# Editing a minibinder against a T9SS type A sorting domain-containing protein

The target was a T9SS type A sorting domain-containing protein from Flavobacteriaceae.

Target sequence: MKKNYLLTFIALLVMHLSIGQSDLYQDSPPDFIDADRFSVEAVSDSDPDQQKEIDGFKMYPNPVTNGLLTITSNRNLTKNIRIYNVLGKEVMRTTLTTTNTLNVSTLVPGVYLLKVTEANSQSIRKLVIK

Starting binder: QPLSYIFTILYQQNGGKFTPAQRRQYLRFARRQMRRLEREMREQGPTEELELEYEQFRAAYEEVKAELQQ

The predicted pose of the binder on its target:
């Protein structure tokens, strides 16, 4: 039901206008802290997993609507799959060996980060589940 | 790399926990994402994808905020 999210969205906006200065750890949202800038700095300094992109990597459908996600590549080798939520917690880990189809029906609808490793290559993609 | 990958790395480095400083950084990041999504919904109208992403960041924001208030 989309109606509940809309009401929550509107209520959150009203609360924002009413209490923008008062919460324990809440200041005005700063424009200077950005995930893109933060990501670049951390990736440049400390990410040991800078591997080249998986050749011919494809995943579909995205959004996933029937709980099944197809993941292919030009080499089509064994793929190690990890899926993370927006907090960075790992919510799924599995391996595709003989099939190209992953069942994600146990994940609630939402946006996820998908990391796929194949041989010495990796690909990272935004995964949307409806 | 996708926007949230850095927090995945930070989360793993701390054994699945943020430090207090990282929690504050995450709250700012999550608020920025919610504001971005609000703008996108104003400009192109709400979609199921945008609403789902917004709700995920809102829930994550509240979870991390609650940890700071302990």
């Amino acid at each position: 039901m989309k109606k509940n999210y809309l009401l929550t969205f509107i209520a959150l906006l009203v609360m924002h206008l009413s209490i923008g200065q008062s919460d324990l750890y809440q200041d005005s949202p700063p424009d200077f802290i950005d995930a893109d800038r933060f990501s670049v700095e951390a990736v440049s300094d400390s990410d040991p997993d800078q591997q080249k992109e998986i050749d011919g990597f494809k995943m579909y459908p995205n959004p996933v609507t029937n709980g099944l996600l197809t993941i292919t590549s030009n080499r089509n080798l064994t793929k190690n799959i990890r899926i993370y939520n927006v907090l960075g917690k790992e919510v799924m880990r599995t391996t595709l060996t003989t099939t190209n189809t992953l069942n994600v029906s146990t994940l609630v609808p939402g946006v996820y980060l998908l990391k796929v490793t194949e041989a010495n290559s990796q690909s990272i993609r935004k995964l949307v589940i409806k | 790399q996708p926007l949230s990958y850095i927090f995945t790395i930070l989360y793993q480095q701390n054994g699945g926990k943020f430090t207090p400083a990282q929690r504050r950084q995450y709250l700012r990041f999550a608020r920025r994402q919610m504001r971005r999504l609000e703008r996108e919904m104003r400009e192109q109208g709400p979609t199921e994808e945008l609403e789902l992403e917004y709700e995920q960041f809102r829930a994550a924001y509240e979870e991390v905020k609650a940890e700071l208030q302990q």

All structures and outcomes were computed rather than measured, with each effect judged by comparing predicted interfaces.

## Design 1: I to D at position 6

The binder's I6, in helix 1, had no consistent contact with the target. With D there, the binder was predicted to bind about as avidly as the starting design. The pose shifted and D6 lay against target V40, a hydrophobic partner with little to offer a carboxylate. The starting binder remained the working design.

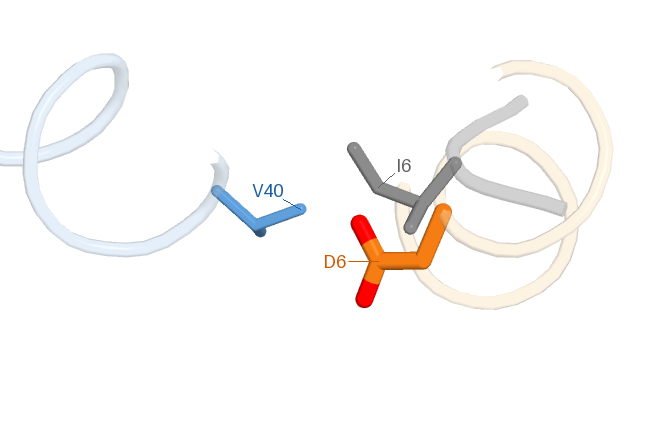
I to D at position 6 beside target V40, with the old side chain gray, the new one orange and target residues blue. The close-ups each come from a single predicted structure, whose polar contacts are dashed; the text counts only contacts that most of the models share.

## Design 2: Y to R at position 5

Y5, in the binder's first helix, rested on target L113 and I124. With the working design as the baseline, R left predicted affinity about level and was not kept. R5 still reached I124, while binder S4 picked up L113, which may have made up for the missing ring.

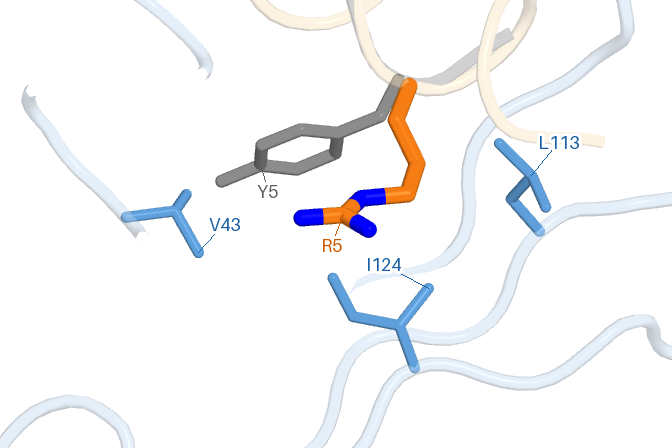
Y to R at position 5, with target V43, L113 and I124.

## Design 3: Y to D at position 26

From helix 2, binder Y26 hydrogen-bonded to the backbone of target V86 and leaned on L87. The predicted result, in a word, was worse, and by a wide margin, so the edit was dropped. The variant could not be placed reliably on the target. D is probably too short to make that hydrogen bond, and it would bring a charge to a hydrophobic loop.

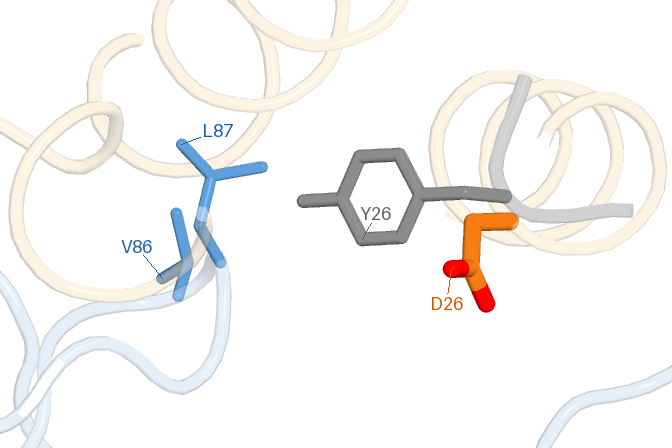
Y to D at position 26, overlaid on the earlier pose beside target V86 and L87.

## Design 4: R to H at position 24

Binder R24, also in helix 2, had no regular partner on the target. When H was modeled, the complex was essentially unaffected, and the working design stood. H24 found no partner either, while target K130 traded contact with binder E48 for a salt bridge with binder E49.

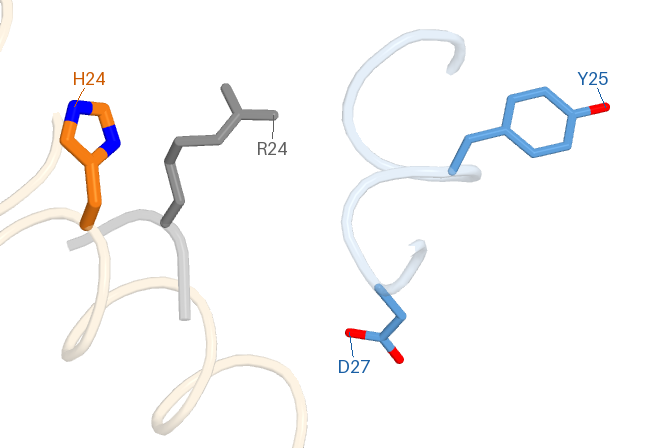
R to H at position 24, with target Y25 and D27.

## Design 5: S to M at position 4, Y to R at position 11

In the binder's helix 1, S4 made no lasting contact, and Y11 lay against target G88 and K89. The binder bearing both edits outperformed the working design in the prediction and replaced it.

M4 reached target V86. R11 kept the old contacts and added a hydrogen bond to the backbone of target L87, despite the nearby positive charge of K89. Binder R32 also formed a salt bridge with target D34. This design alone could not apportion the credit.

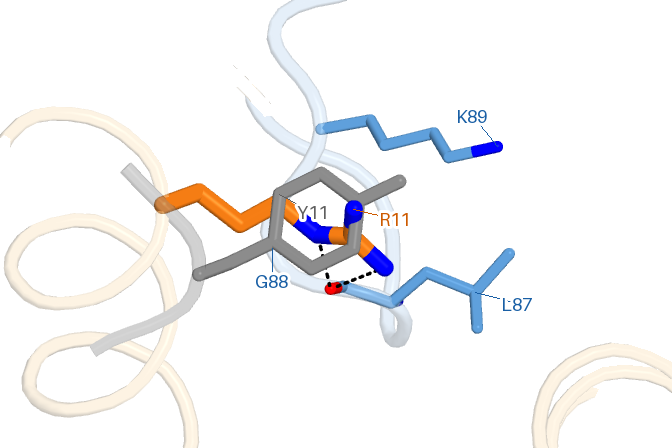
Y to R at position 11, with target L87, G88 and K89.

## Design 6: R to N at position 35, E to Q at position 53

Binder R35, in helix 2, had no consistent target contact, whereas E53, in helix 3, touched target V111 and formed a salt bridge with K126. The variant was expected to bind less avidly than the working design and was set aside. Q53 kept V111 but lost the salt bridge, which is the likeliest cause, although N35, still out of contact, could have weakened its own helix.

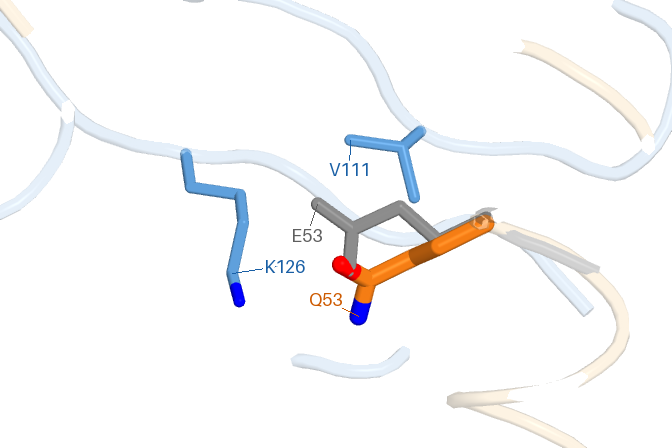
E to Q at position 53, with target V111 and K126.

## Design 7: E to M at position 51

E51 sat in the binder's third helix without engaging the target. M kept predicted affinity near baseline and was not adopted. It did not engage the target either, so its hydrophobic side chain apparently had nothing there to cover.

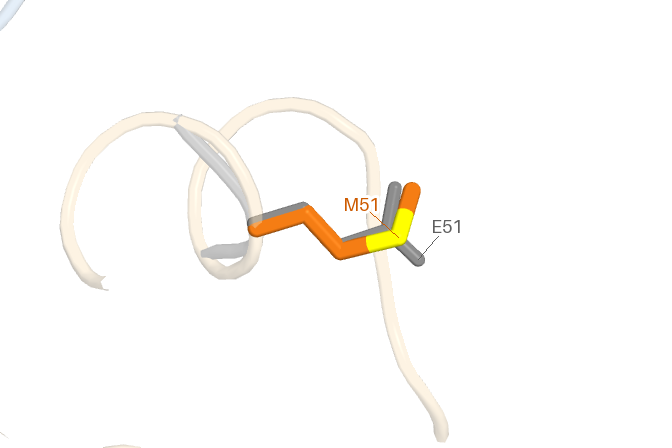
E to M at position 51, with no target residue close enough to draw.

## Design 8: M to F at position 4, R to A at position 11

Binder M4 touched target V86, and binder R11 held the target loop from L87 to K89. My one-word summary of the prediction would be worse, and neither edit was kept. F4 spread over target V86, Y112 and L113, but A11 retained only G88, and binder R32 lost its bridge to target D34. I suspected the missing backbone hydrogen bond at position 11, though the larger ring could have contributed.

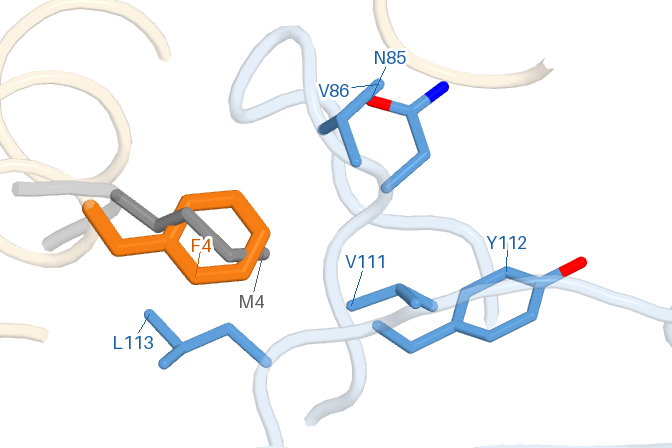
M to F at position 4, with target N85, V86 and V111 to L113.

## Design 9: M to S at position 4

This edit removed the binder methionine lying on target V86 and restored the original residue. The modeled complex was about as stable as before, so M4 stayed. S4 only grazed target L113, while binder P2 settled onto L113 and I124. Since R11 did about as well without M4, Y to R at position 11 probably supplied most of the gain in design 5.

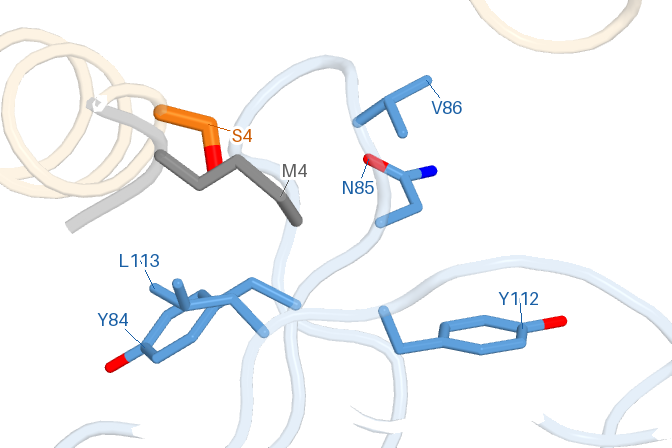
M to S at position 4, with target Y84 to V86, Y112 and L113.

## Design 10: I to Y at position 6

In the working design, binder I6 now rested on target S39. The binder bearing Y was predicted to perform much like the working design, which was retained. Y6 met target F38 instead, and the bridge from binder R32 to target D34 disappeared without evident net cost.

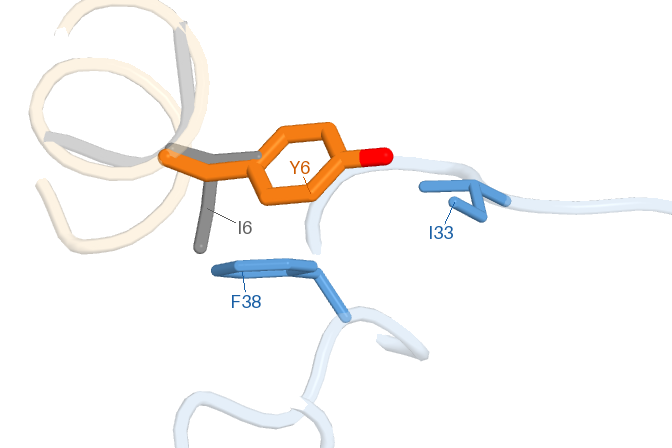
I to Y at position 6, with target I33 and F38.

## Design 11: I to F at position 6

Again the edit replaced the binder isoleucine touching target S39. The variant was predicted to bind about as avidly as the working design and was not kept. F6 had no regular target partner. With I, D, Y and F all faring alike, this position appeared to contribute little.

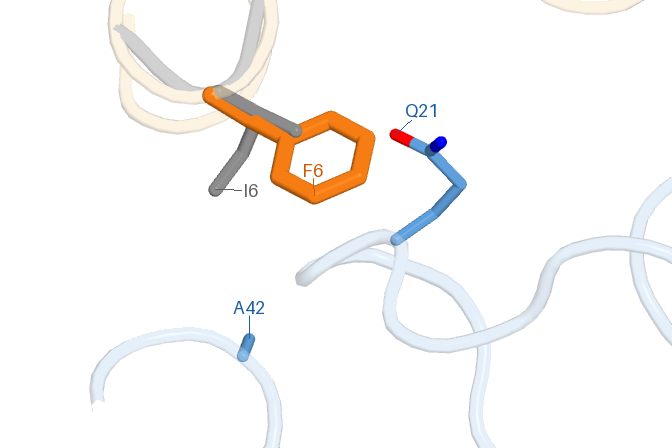
I to F at position 6, with target Q21 and A42.

## Design 12: L to N at position 52, Y to L at position 54

In the binder's helix 3, L52 brushed target P109 and Y54 had no consistent contact. Together the edits lowered predicted affinity from baseline and were discarded. Their own contacts hardly changed, though binder R11 lost target G88 and binder R32 lost target D34. The contacts gave no clear explanation; N suits a helix poorly, and either edit might have disturbed the binder's fold.

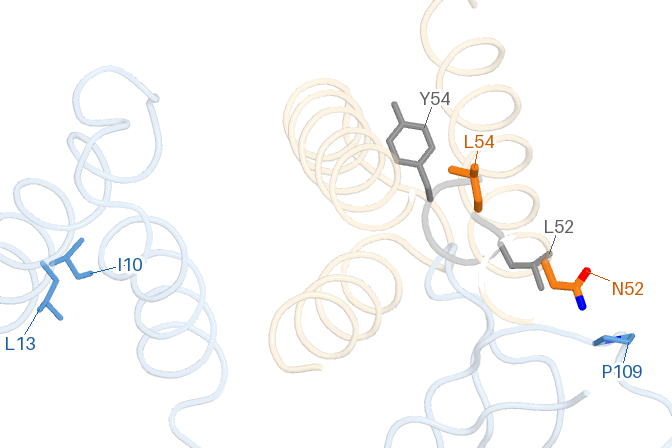
L to N at position 52 and Y to L at position 54, with target I10, L13 and P109.

## Design 13: F to L at position 18, F to Y at position 57

F18, in a binder loop, grazed target L87, and F57, in helix 3, lay on target V86. In a word, the prediction was better, and this became the working design. L18 had no lasting target contact, Y57 kept a ring on V86, and the bridge from binder R32 to target D34 was lost. These contacts did not account for the gain, and neither edit was tested alone.

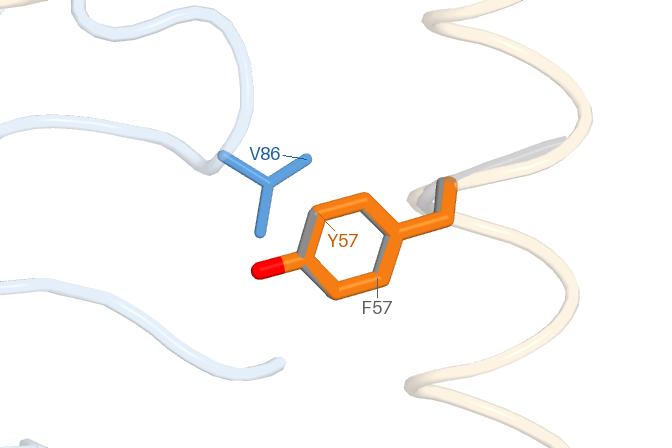
F to Y at position 57, with target V86.

## Design 14: T to V at position 8

Binder T8, in helix 1, sat against target Y84 and G88. When V was modeled, the complex was stabilized, and the edit was carried forward. V8 kept the same partners, and binder M4 gained target N85. V resembles T with a methyl in place of the hydroxyl, so it probably suited the face of Y84 better while sparing the cost of burying a polar group.

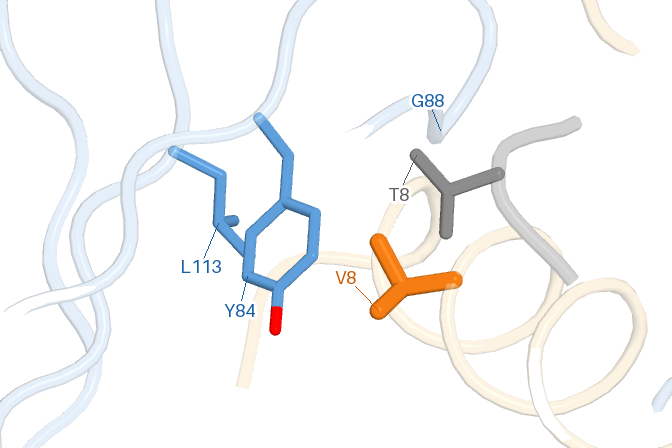
T to V at position 8, with target Y84, G88 and L113.

## Design 15: Y to I at position 57

The ring of binder Y57 lay on target V86. The binder bearing I underperformed the working design in the prediction, so Y stayed. I57 no longer held V86, and binder Y5 lost a hydrogen bond to target K115; a new salt bridge from binder E48 to target K130 did not compensate. F and Y had both reached V86, suggesting that I was too short.

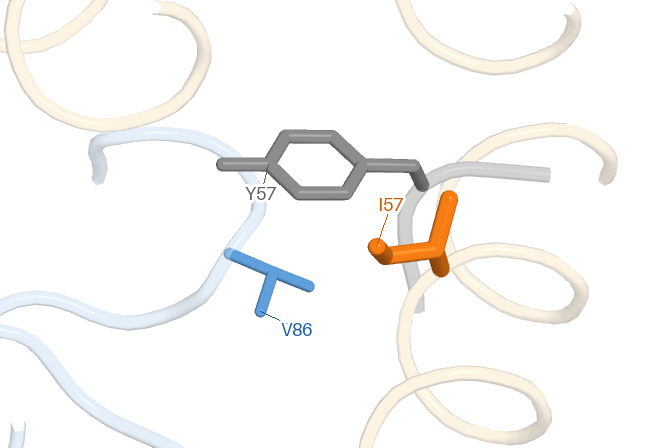
Y to I at position 57, with target V86.

## Design 16: M to A at position 4

Binder M4 by now touched target N85, V86 and L113. With A, the binder was expected to bind about as avidly, and the working design was unchanged. A4 only skimmed V86 and L113, and binder Y5 slipped off L113. As with S, a small residue seemed sufficient here.

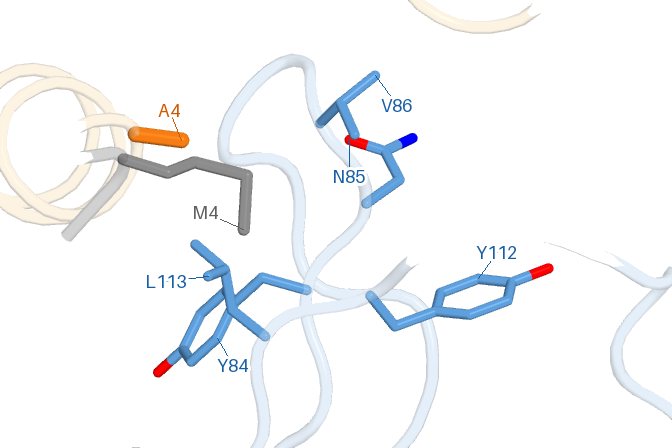
M to A at position 4, with target Y84 to V86, Y112 and L113.

## Design 17: F to M at position 7, I to A at position 9

In the binder's helix 1, F7 lightly touched target L87 and G88, and I9 had no regular target contact. The pair lowered predicted affinity far below baseline and was rejected.

M7 grazed target V86 through G88, and A9 met target A42. Binder M4 lost target N85, and binder Y5 its hydrogen bond to target K115. These changes seemed small for such a fall. Perhaps one or both original residues supported the binder's own helical packing.

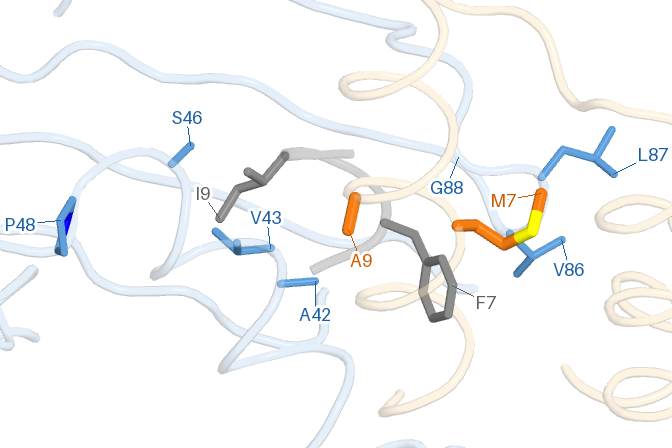
F to M at position 7 and I to A at position 9, with target A42, V43 and V86 to G88 among the residues drawn.

## Design 18: E to D at position 49, E to Y at position 53

Along helix 3, binder E49 touched target V128, while binder E53 lay on target V111 and paired with K126. The predicted verdict was worse, and both glutamates stayed. D49 formed a salt bridge with target K130, and Y53 covered target G110, V111 and V128, but the K126 bridge was gone. Design 6 had shared that loss, pointing to a need for negative charge at position 53, though neither design isolated it.

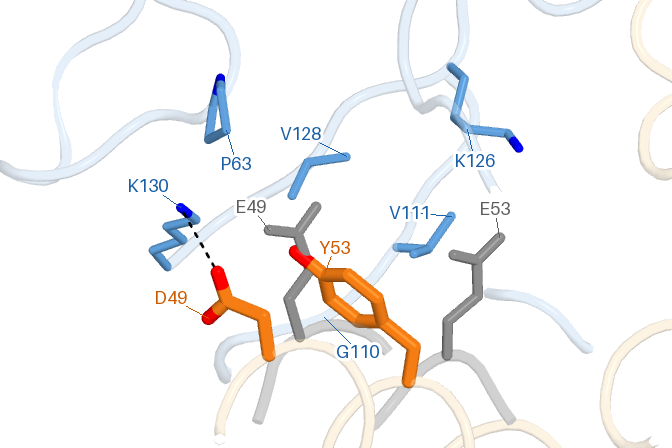
E to D at position 49 and E to Y at position 53, with target V111, K126, V128 and K130 among the residues drawn.

## Design 19: R to L at position 28

Binder R28, in helix 2, had no consistent target contact. When L was modeled, the complex was largely unaffected, and the edit was not kept. L28 made no lasting contact either, as expected for a position outside the interface.

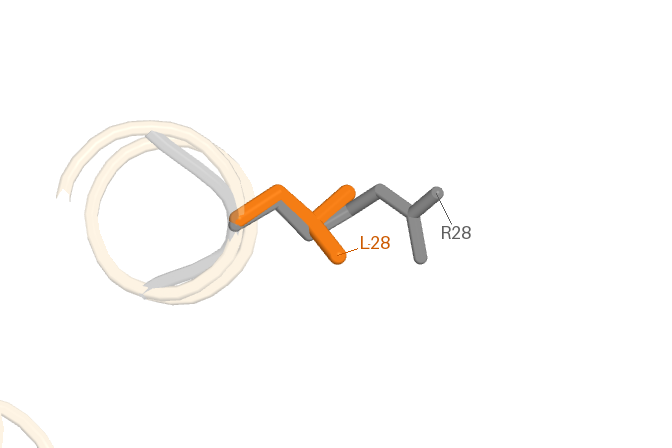
R to L at position 28, with no target residue close enough to draw.

## The final design and what the target wants

Design 14 was the best overall, with a confidently modeled interface and predicted binding far better than at the start. It carried S to M at position 4, T to V at position 8, Y to R at position 11, F to L at position 18 and F to Y at position 57.

Final binder: QPLMYIFVILRQQNGGKLTPAQRRQYLRFARRQMRRLEREMREQGPTEELELEYEQYRAAYEEVKAELQQ

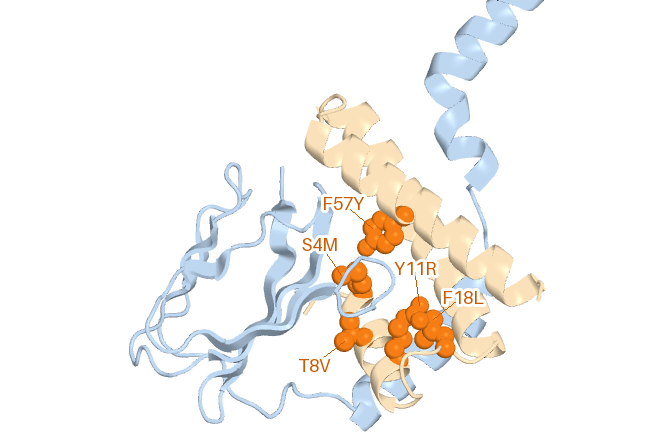
The final complex, with the target pale blue, the binder pale orange and the side chains that differ from the start as orange spheres.

The predictions favored surrounding the target's V86 to K89 loop with side chains that cover its hydrophobic surface and hydrogen-bond to its backbone. On the binder, that meant Y at position 26, R at position 11, an aromatic ring at position 57, and nonpolar V at position 8 against target Y84.

On the neighboring target strands, they favored an acidic binder residue at position 53, opposite target K126. Binder Q56 hydrogen-bonded to the backbone of target V111 but was never varied. Binder positions 4, 5 and 6 tolerated the single edits tried, as did positions 24, 28 and 51 outside the interface.

The predictions argued against D at binder position 26 and I at position 57. With less certainty, because the edits came in pairs, they also disfavored shortening R11, removing the charge of E53, and replacing F7 with I9 or L52 with Y54 as pairs, even though those last residues made little direct contact with the target.